# Editing a minibinder against the repressor NrdR

The target is the transcriptional repressor NrdR from Bacilli, possibly just one domain of it: MEQTPLLVIKKNGTREEFNREKILKGVIRAAEKRPVTMEQMTGLVDDVERQLRQTGDNEVSSKDIGEAVMTRLSGIDDVAYIRFASVYRQFKDMNVFMKELQEMMARGNHHPDGPAPAPKQEKGKKK

The starting design is a helical minibinder of 93 residues: SELEELFRDLREIFERYQETMNVKEKIRLLKEAIRKTERYIKKAKGEERRKMEKLLDILEFMYELAKEIRERMREAGVKDTPQSLLKFINDNE

The site on the target is mostly helical. It includes a nonpolar surface formed by Val87, Phe91, Met94, Phe97, Met98, Leu101 and Met105, along with charged residues such as Arg29, Arg34, Asp78, Arg83 and Lys92. The binder meets it mainly through its first and third helices.

All structures and binding effects described here are computed predictions, not measurements. Each mutant is made from, and compared with, the best design so far, called the parent.

## Glutamine 18 to tryptophan, glutamate 68 to glutamine

What happens when the binder takes glutamine 18 to tryptophan and glutamate 68 to glutamine?

The pair is predicted to weaken binding, so the parent stays. In the first helix, Gln18 hydrogen-bonds to the backbone of the target's Lys92 and Met94. Tryptophan bonds to the Phe91 backbone instead and lies against Phe91, Asp93, Met94 and Phe97, while the binder's neighboring Tyr17 loses its packing. In the third helix, neutral Gln68 gives up a salt bridge to the target's Arg29. Either edit could be responsible.

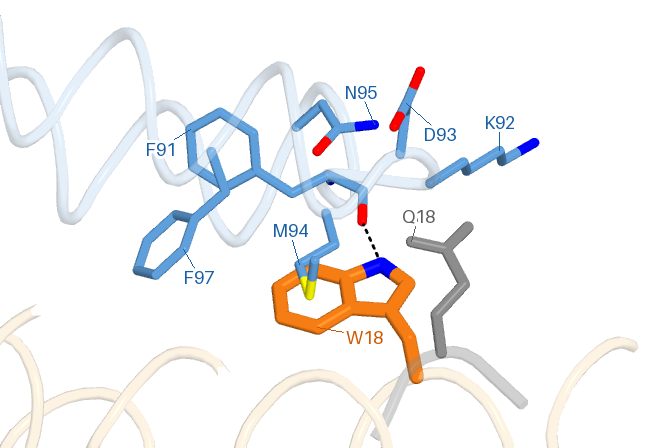
Glutamine 18 to tryptophan near the target's Phe91, Met94 and Phe97, with the old side chain gray, the new one orange and target residues blue. Each close-up shows one of several predicted models, with close polar atoms joined by dashes; some don't hold up in repeat predictions, and the text doesn't count them.

## Isoleucine 58 to leucine, glutamate 68 to aspartate

How does the third helix respond to isoleucine 58 to leucine together with glutamate 68 to aspartate?

These edits are predicted to weaken binding greatly and are dropped. The mutant cannot be placed reliably on the target. In the parent, Ile58 rests against the target's Ile82 and Leu101, and Glu68 pairs with Arg29. Leucine branches differently and aspartate has a shorter reach, so shape or length may matter even when chemistry is conserved.

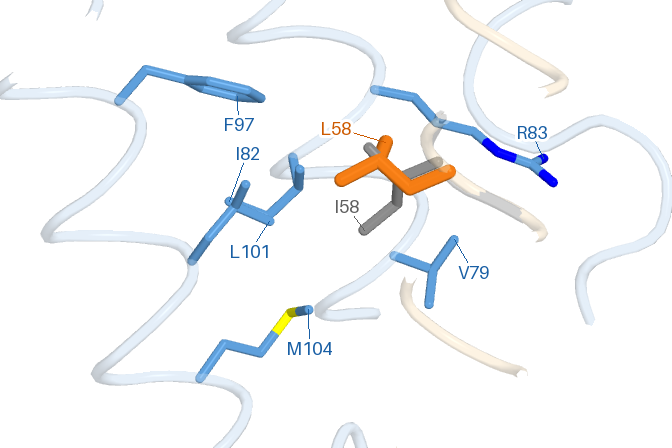
Isoleucine 58 to leucine, with the target's Ile82, Phe97 and Leu101.

## Phenylalanine 61 to histidine, leucine 65 to phenylalanine

What comes of phenylalanine 61 to histidine and leucine 65 to phenylalanine, a helical turn apart?

Predicted binding weakens sharply, with no dependable bound arrangement, and neither edit is kept. Phe61 sits among the target's Arg29, Ala30, Arg83 and Val87, and Leu65 also touches Val87. A smaller, more polar ring may fill the first space poorly, or a bulkier side chain may crowd the second.

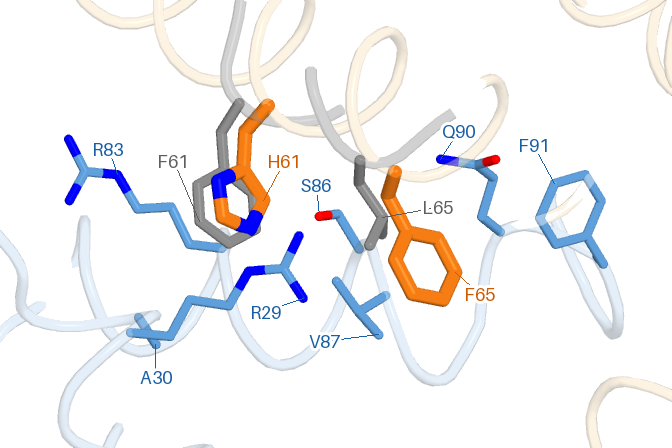
Phenylalanine 61 to histidine and leucine 65 to phenylalanine, near the target's Arg29, Ala30, Arg83 and Val87.

## Aspartate 57 to glutamine

What does aspartate 57 to glutamine do in the third helix?

It is predicted to strengthen binding, and this mutant becomes the parent. Asp57 forms a salt bridge with the target's Arg83. Glutamine instead hydrogen-bonds to Arg34, while its backbone bonds to Arg83. The binder's Ile58 also gains contact with the target's Met104, although its Arg11 loses a hydrogen bond to Gln102. A longer, neutral side chain may fit between the arginines more comfortably.

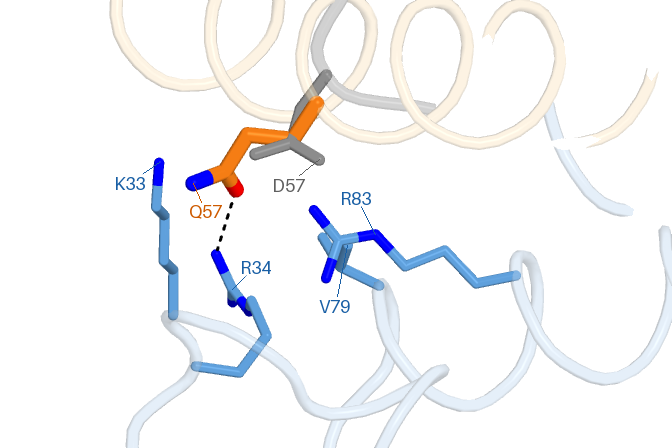
Aspartate 57 to glutamine, with the target's Arg34 and Arg83.

## Glutamine 57 to tryptophan

And what about glutamine 57 to tryptophan?

This edit is predicted to weaken binding substantially, so glutamine stays. Tryptophan keeps the backbone bond to the target's Arg83 but replaces the hydrogen bond to Arg34 with packing against Lys33 and Arg34. The binder's Arg72 also ends up near the target's Arg29, where the like charges may repel. A large, rigid ring seems ill suited to this polar patch.

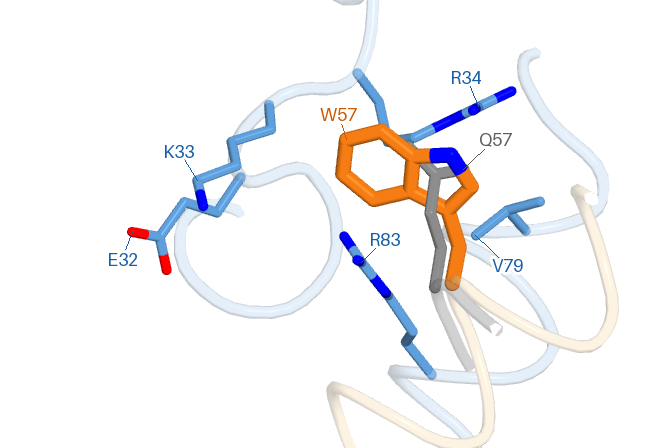
Glutamine 57 to tryptophan, beside the target's Lys33, Arg34 and Arg83.

## Leucine 86 to glutamate, glutamate 93 to glutamine

How do leucine 86 to glutamate, in the fourth helix, and glutamate 93 to glutamine, at the binder's tail, affect the complex?

Together they are predicted to strengthen binding, and both carry forward. Leu86 has no lasting contact with the target, whereas glutamate forms a salt bridge with its Lys92. Glu93 only grazes the target, whereas glutamine hydrogen-bonds to its Lys11 and the backbone of Val87. Both positions gain polar partners, so the credit cannot be divided.

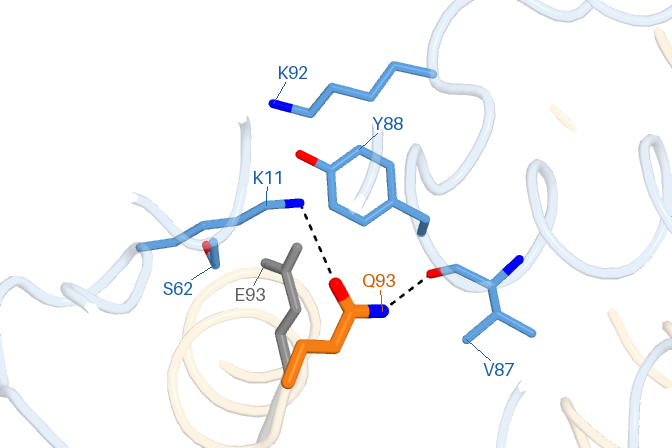
Glutamate 93 to glutamine, with the target's Lys11 and Val87.

## Glutamate 47 to histidine, phenylalanine 61 to arginine

What follows from glutamate 47 to histidine with phenylalanine 61 to arginine?

The pair is predicted to weaken binding severely and is discarded. No convincing complex emerges. Glu47, in the third helix, merely brushes the target's Gly108, so suspicion falls more on position 61. Arginine there would bring a positive charge close to the target's Arg29 and Arg83, though this edit is not tested alone.

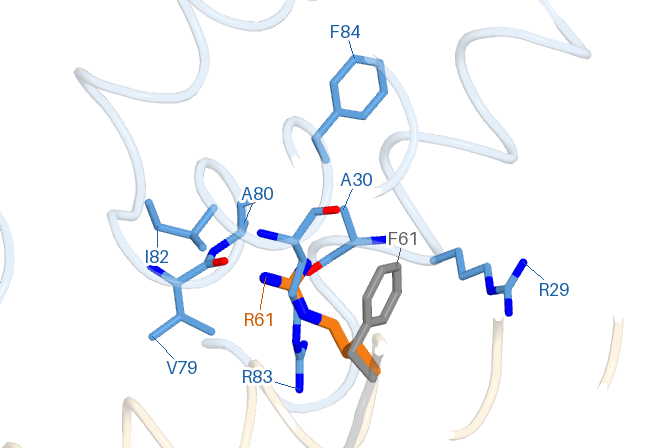
Phenylalanine 61 to arginine, laid onto the parent's pose near the target's Arg29, Ala30 and Arg83.

## Glutamate 64 to alanine, glutamate 68 to isoleucine

What if the third helix takes glutamate 64 to alanine and glutamate 68 to isoleucine?

Binding is predicted to weaken, and the parent is retained. Glu64's faint contact with the target's Arg29 disappears, and Ile68 only skims the arginine with which Glu68 forms a salt bridge. The binder's Gln93 also loses its bond to the target's Val87 backbone. Removing negative charge beside Arg29 is a plausible cause.

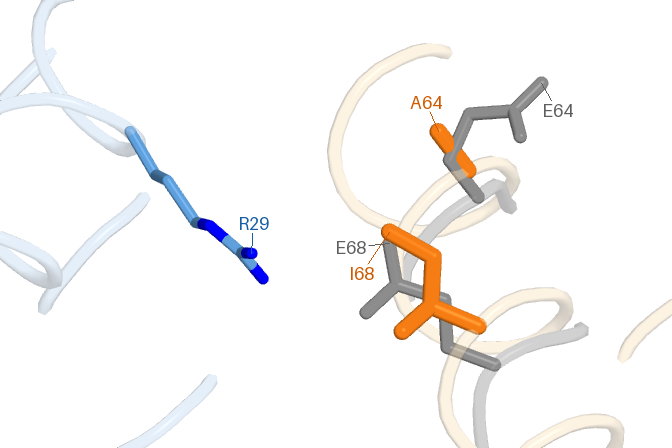
Glutamate 68 to isoleucine and glutamate 64 to alanine, beside the target's Arg29.

## Phenylalanine 61 to serine, glutamine 93 to phenylalanine

How does the binder fare with phenylalanine 61 to serine and glutamine 93 to phenylalanine?

Predicted binding is far weaker, the mutant's position on the target is uncertain, and both edits are dropped. Serine is too small to cover the target surface under Phe61. At the tail, phenylalanine cannot reproduce Gln93's side-chain hydrogen bonding. Every mutant lacking Phe61 fares this poorly, which suggests the ring matters, although each carries a second edit.

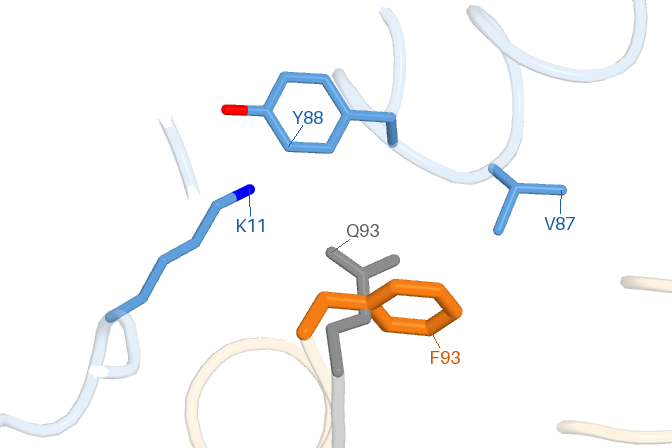
Glutamine 93 to phenylalanine, laid onto the parent's pose near the target's Lys11, Val87 and Tyr88.

## Phenylalanine 7 to methionine, lysine 26 to phenylalanine

What is the effect of phenylalanine 7 to methionine, in the first helix, with lysine 26 to phenylalanine, in the second?

The combination is predicted to strengthen binding and becomes the parent. Flexible Met7 touches the same target residues as Phe7: Met98, Leu101, Gln102 and Met105. Lys26 has no stable contact at this stage, while Phe26 settles against the target's Phe91. The binder's Arg11 also regains its bond to Gln102 and packs against Met98, though a few contacts elsewhere lapse. The aromatic pairing is an appealing explanation, but methionine may contribute too.

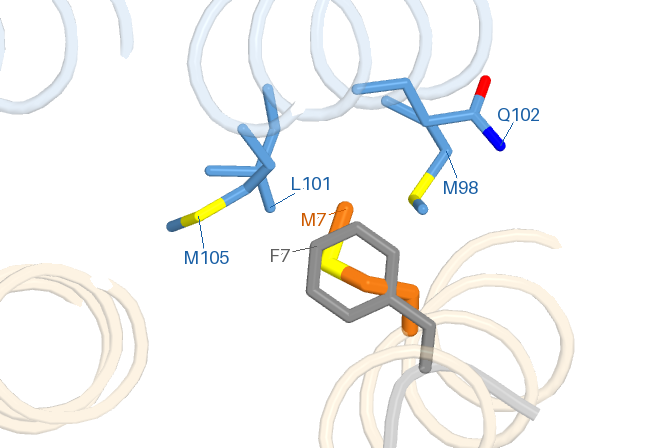
Phenylalanine 7 to methionine, among the target's Met98, Leu101, Gln102 and Met105.

## Leucine 65 to methionine

What does leucine 65 to methionine change?

It is predicted to weaken binding, so leucine remains. Leu65 nestles against the target's Ser86, Val87 and Phe91. Methionine keeps the latter two but trades Ser86 for Arg29, and the binder's nearby Ile69 loses contact with the target's Gln90. Leucine's branched shape may fill this space better than a long, unbranched chain.

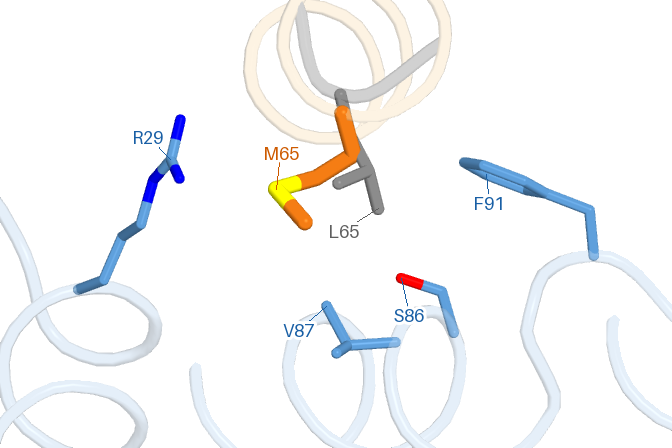
Leucine 65 to methionine, with the target's Arg29, Ser86, Val87 and Phe91.

## Glutamine 57 to lysine

Where does glutamine 57 to lysine leave the design?

Predicted binding is essentially unchanged, and glutamine is kept. Lysine preserves the backbone bond to the target's Arg83 but loses the hydrogen bond to Arg34 and puts a positive charge near it. That hydrogen bond therefore seems dispensable. A long, flexible, polar side chain may be what counts here.

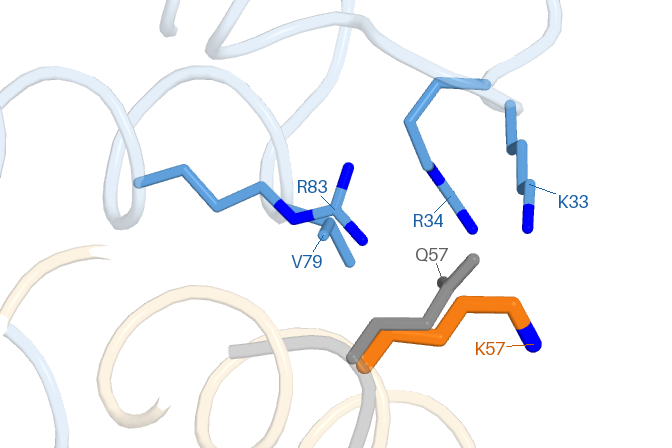
Glutamine 57 to lysine, near the target's Arg34 and Arg83.

## Glutamine 57 to aspartate, leucine 65 to threonine

What results from glutamine 57 to aspartate plus leucine 65 to threonine?

The pair is predicted to weaken binding and is set aside. Asp57 forms a salt bridge with the target's Arg34 but lacks the backbone bond to Arg83. Thr65 hydrogen-bonds to Arg29 and still touches Phe91, yet loses Ser86 and Val87. The new polar contacts apparently do not repay these losses. Since aspartate already ranks below glutamine here, threonine cannot be singled out.

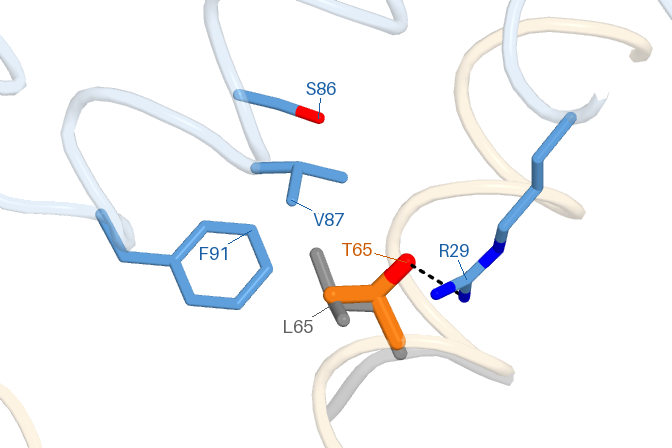
Leucine 65 to threonine, with the target's Arg29, Ser86, Val87 and Phe91.

## Glutamine 18 to glutamate

How does glutamine 18 to glutamate compare with the parent?

It makes little difference to predicted binding and is not adopted. Glutamate keeps the hydrogen bond to the target's Met94 backbone while placing a negative charge near its Asp93. Similar size and the preserved bond may explain the tolerance.

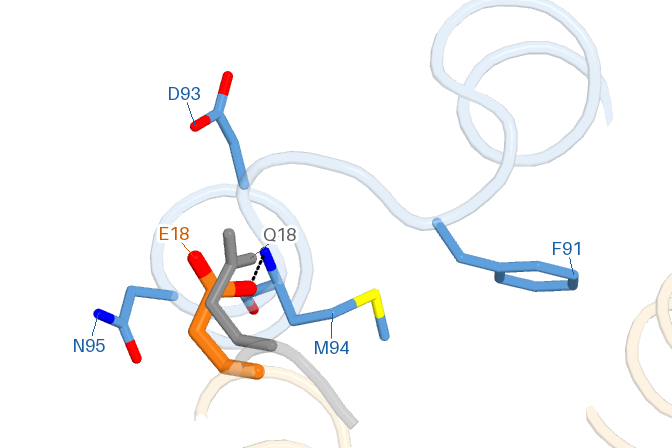
Glutamine 18 to glutamate, near the target's Asp93 and Met94.

## Lysine 54 to asparagine

What happens with lysine 54 to asparagine in the third helix?

Binding is predicted to stay about the same, so the parent stands. Lys54 forms a salt bridge with the target's Asp78 and lies along Val79 and Met104. Asparagine retains only Val79 but hydrogen-bonds to Arg34, and the binder's Ile58 gains contact with Val79. The gains and losses may roughly cancel.

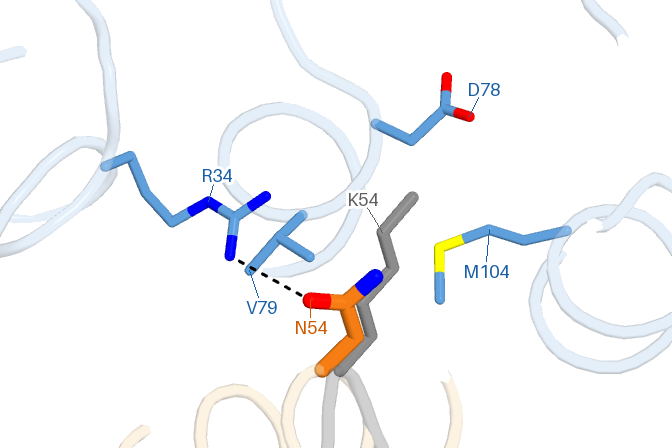
Lysine 54 to asparagine, among the target's Arg34, Asp78, Val79 and Met104.

## Isoleucine 89 to leucine

What does isoleucine 89 to leucine do in the fourth helix?

Predicted binding holds about level, and isoleucine stays. Packing shifts from the target's Lys92 to its Gln90, and the binder's Gln93 loses a bond to the target's Arg89 backbone. Either branched side chain seems to suit this position.

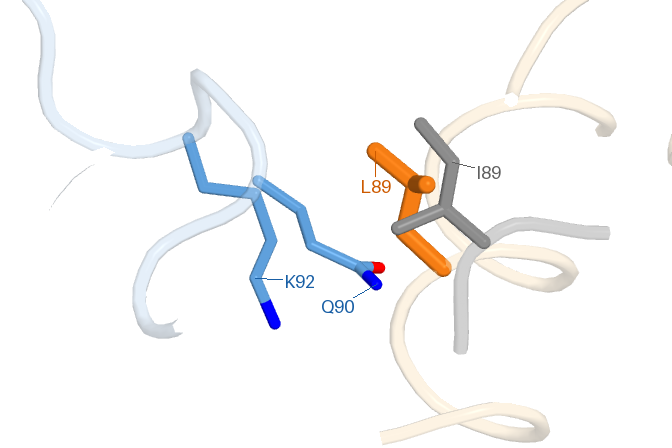
Isoleucine 89 to leucine, beside the target's Gln90 and Lys92.

## The final design

The best design overall is predicted to bind much more strongly than the start, with a confidently modelled interface: SELEELMRDLREIFERYQETMNVKEFIRLLKEAIRKTERYIKKAKGEERRKMEKLLQILEFMYELAKEIRERMREAGVKDTPQSLEKFINDNQ

It carries phenylalanine 7 to methionine, lysine 26 to phenylalanine, aspartate 57 to glutamine, leucine 86 to glutamate and glutamate 93 to glutamine.

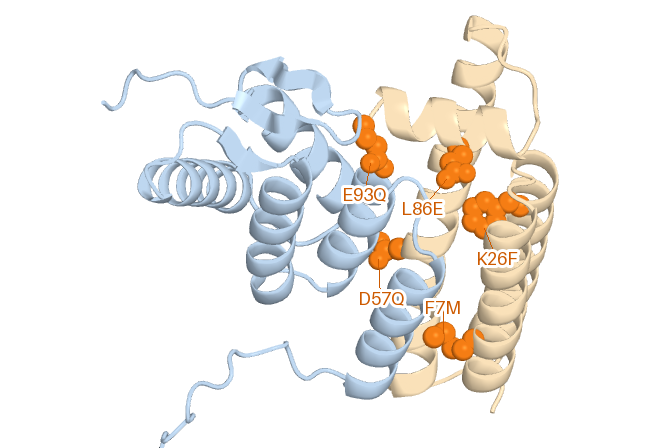
The whole final complex, with the target pale blue, the binder pale orange and side chains that differ from the start as orange spheres.

## What this target wants from a binder

The predictions favor well-fitted nonpolar side chains across the interface. The binder's Ile58, Phe61 and Leu65 cover the target's Ile82, Ala30 and Val87. Its Met7, Phe14 and Leu55 meet the surface from Met94 to Met105, and its Tyr17, Phe26, Met62 and Ile69 gather around the target's Phe91.

Among the binder's polar positions, they favor glutamate at 68 to reach the target's Arg29, and a long, flexible side chain such as glutamine at 57. Glu86 and Gln93 are favored as a pair, though Glu86's salt bridge does not persist in the final model. Positions 18, 54 and 89 tolerate the modest changes tried singly.

The predictions argue against tryptophan at 57 and methionine at 65. Replacing Phe61 or Glu68, or altering Ile58, also looks risky, though that evidence comes only from paired edits.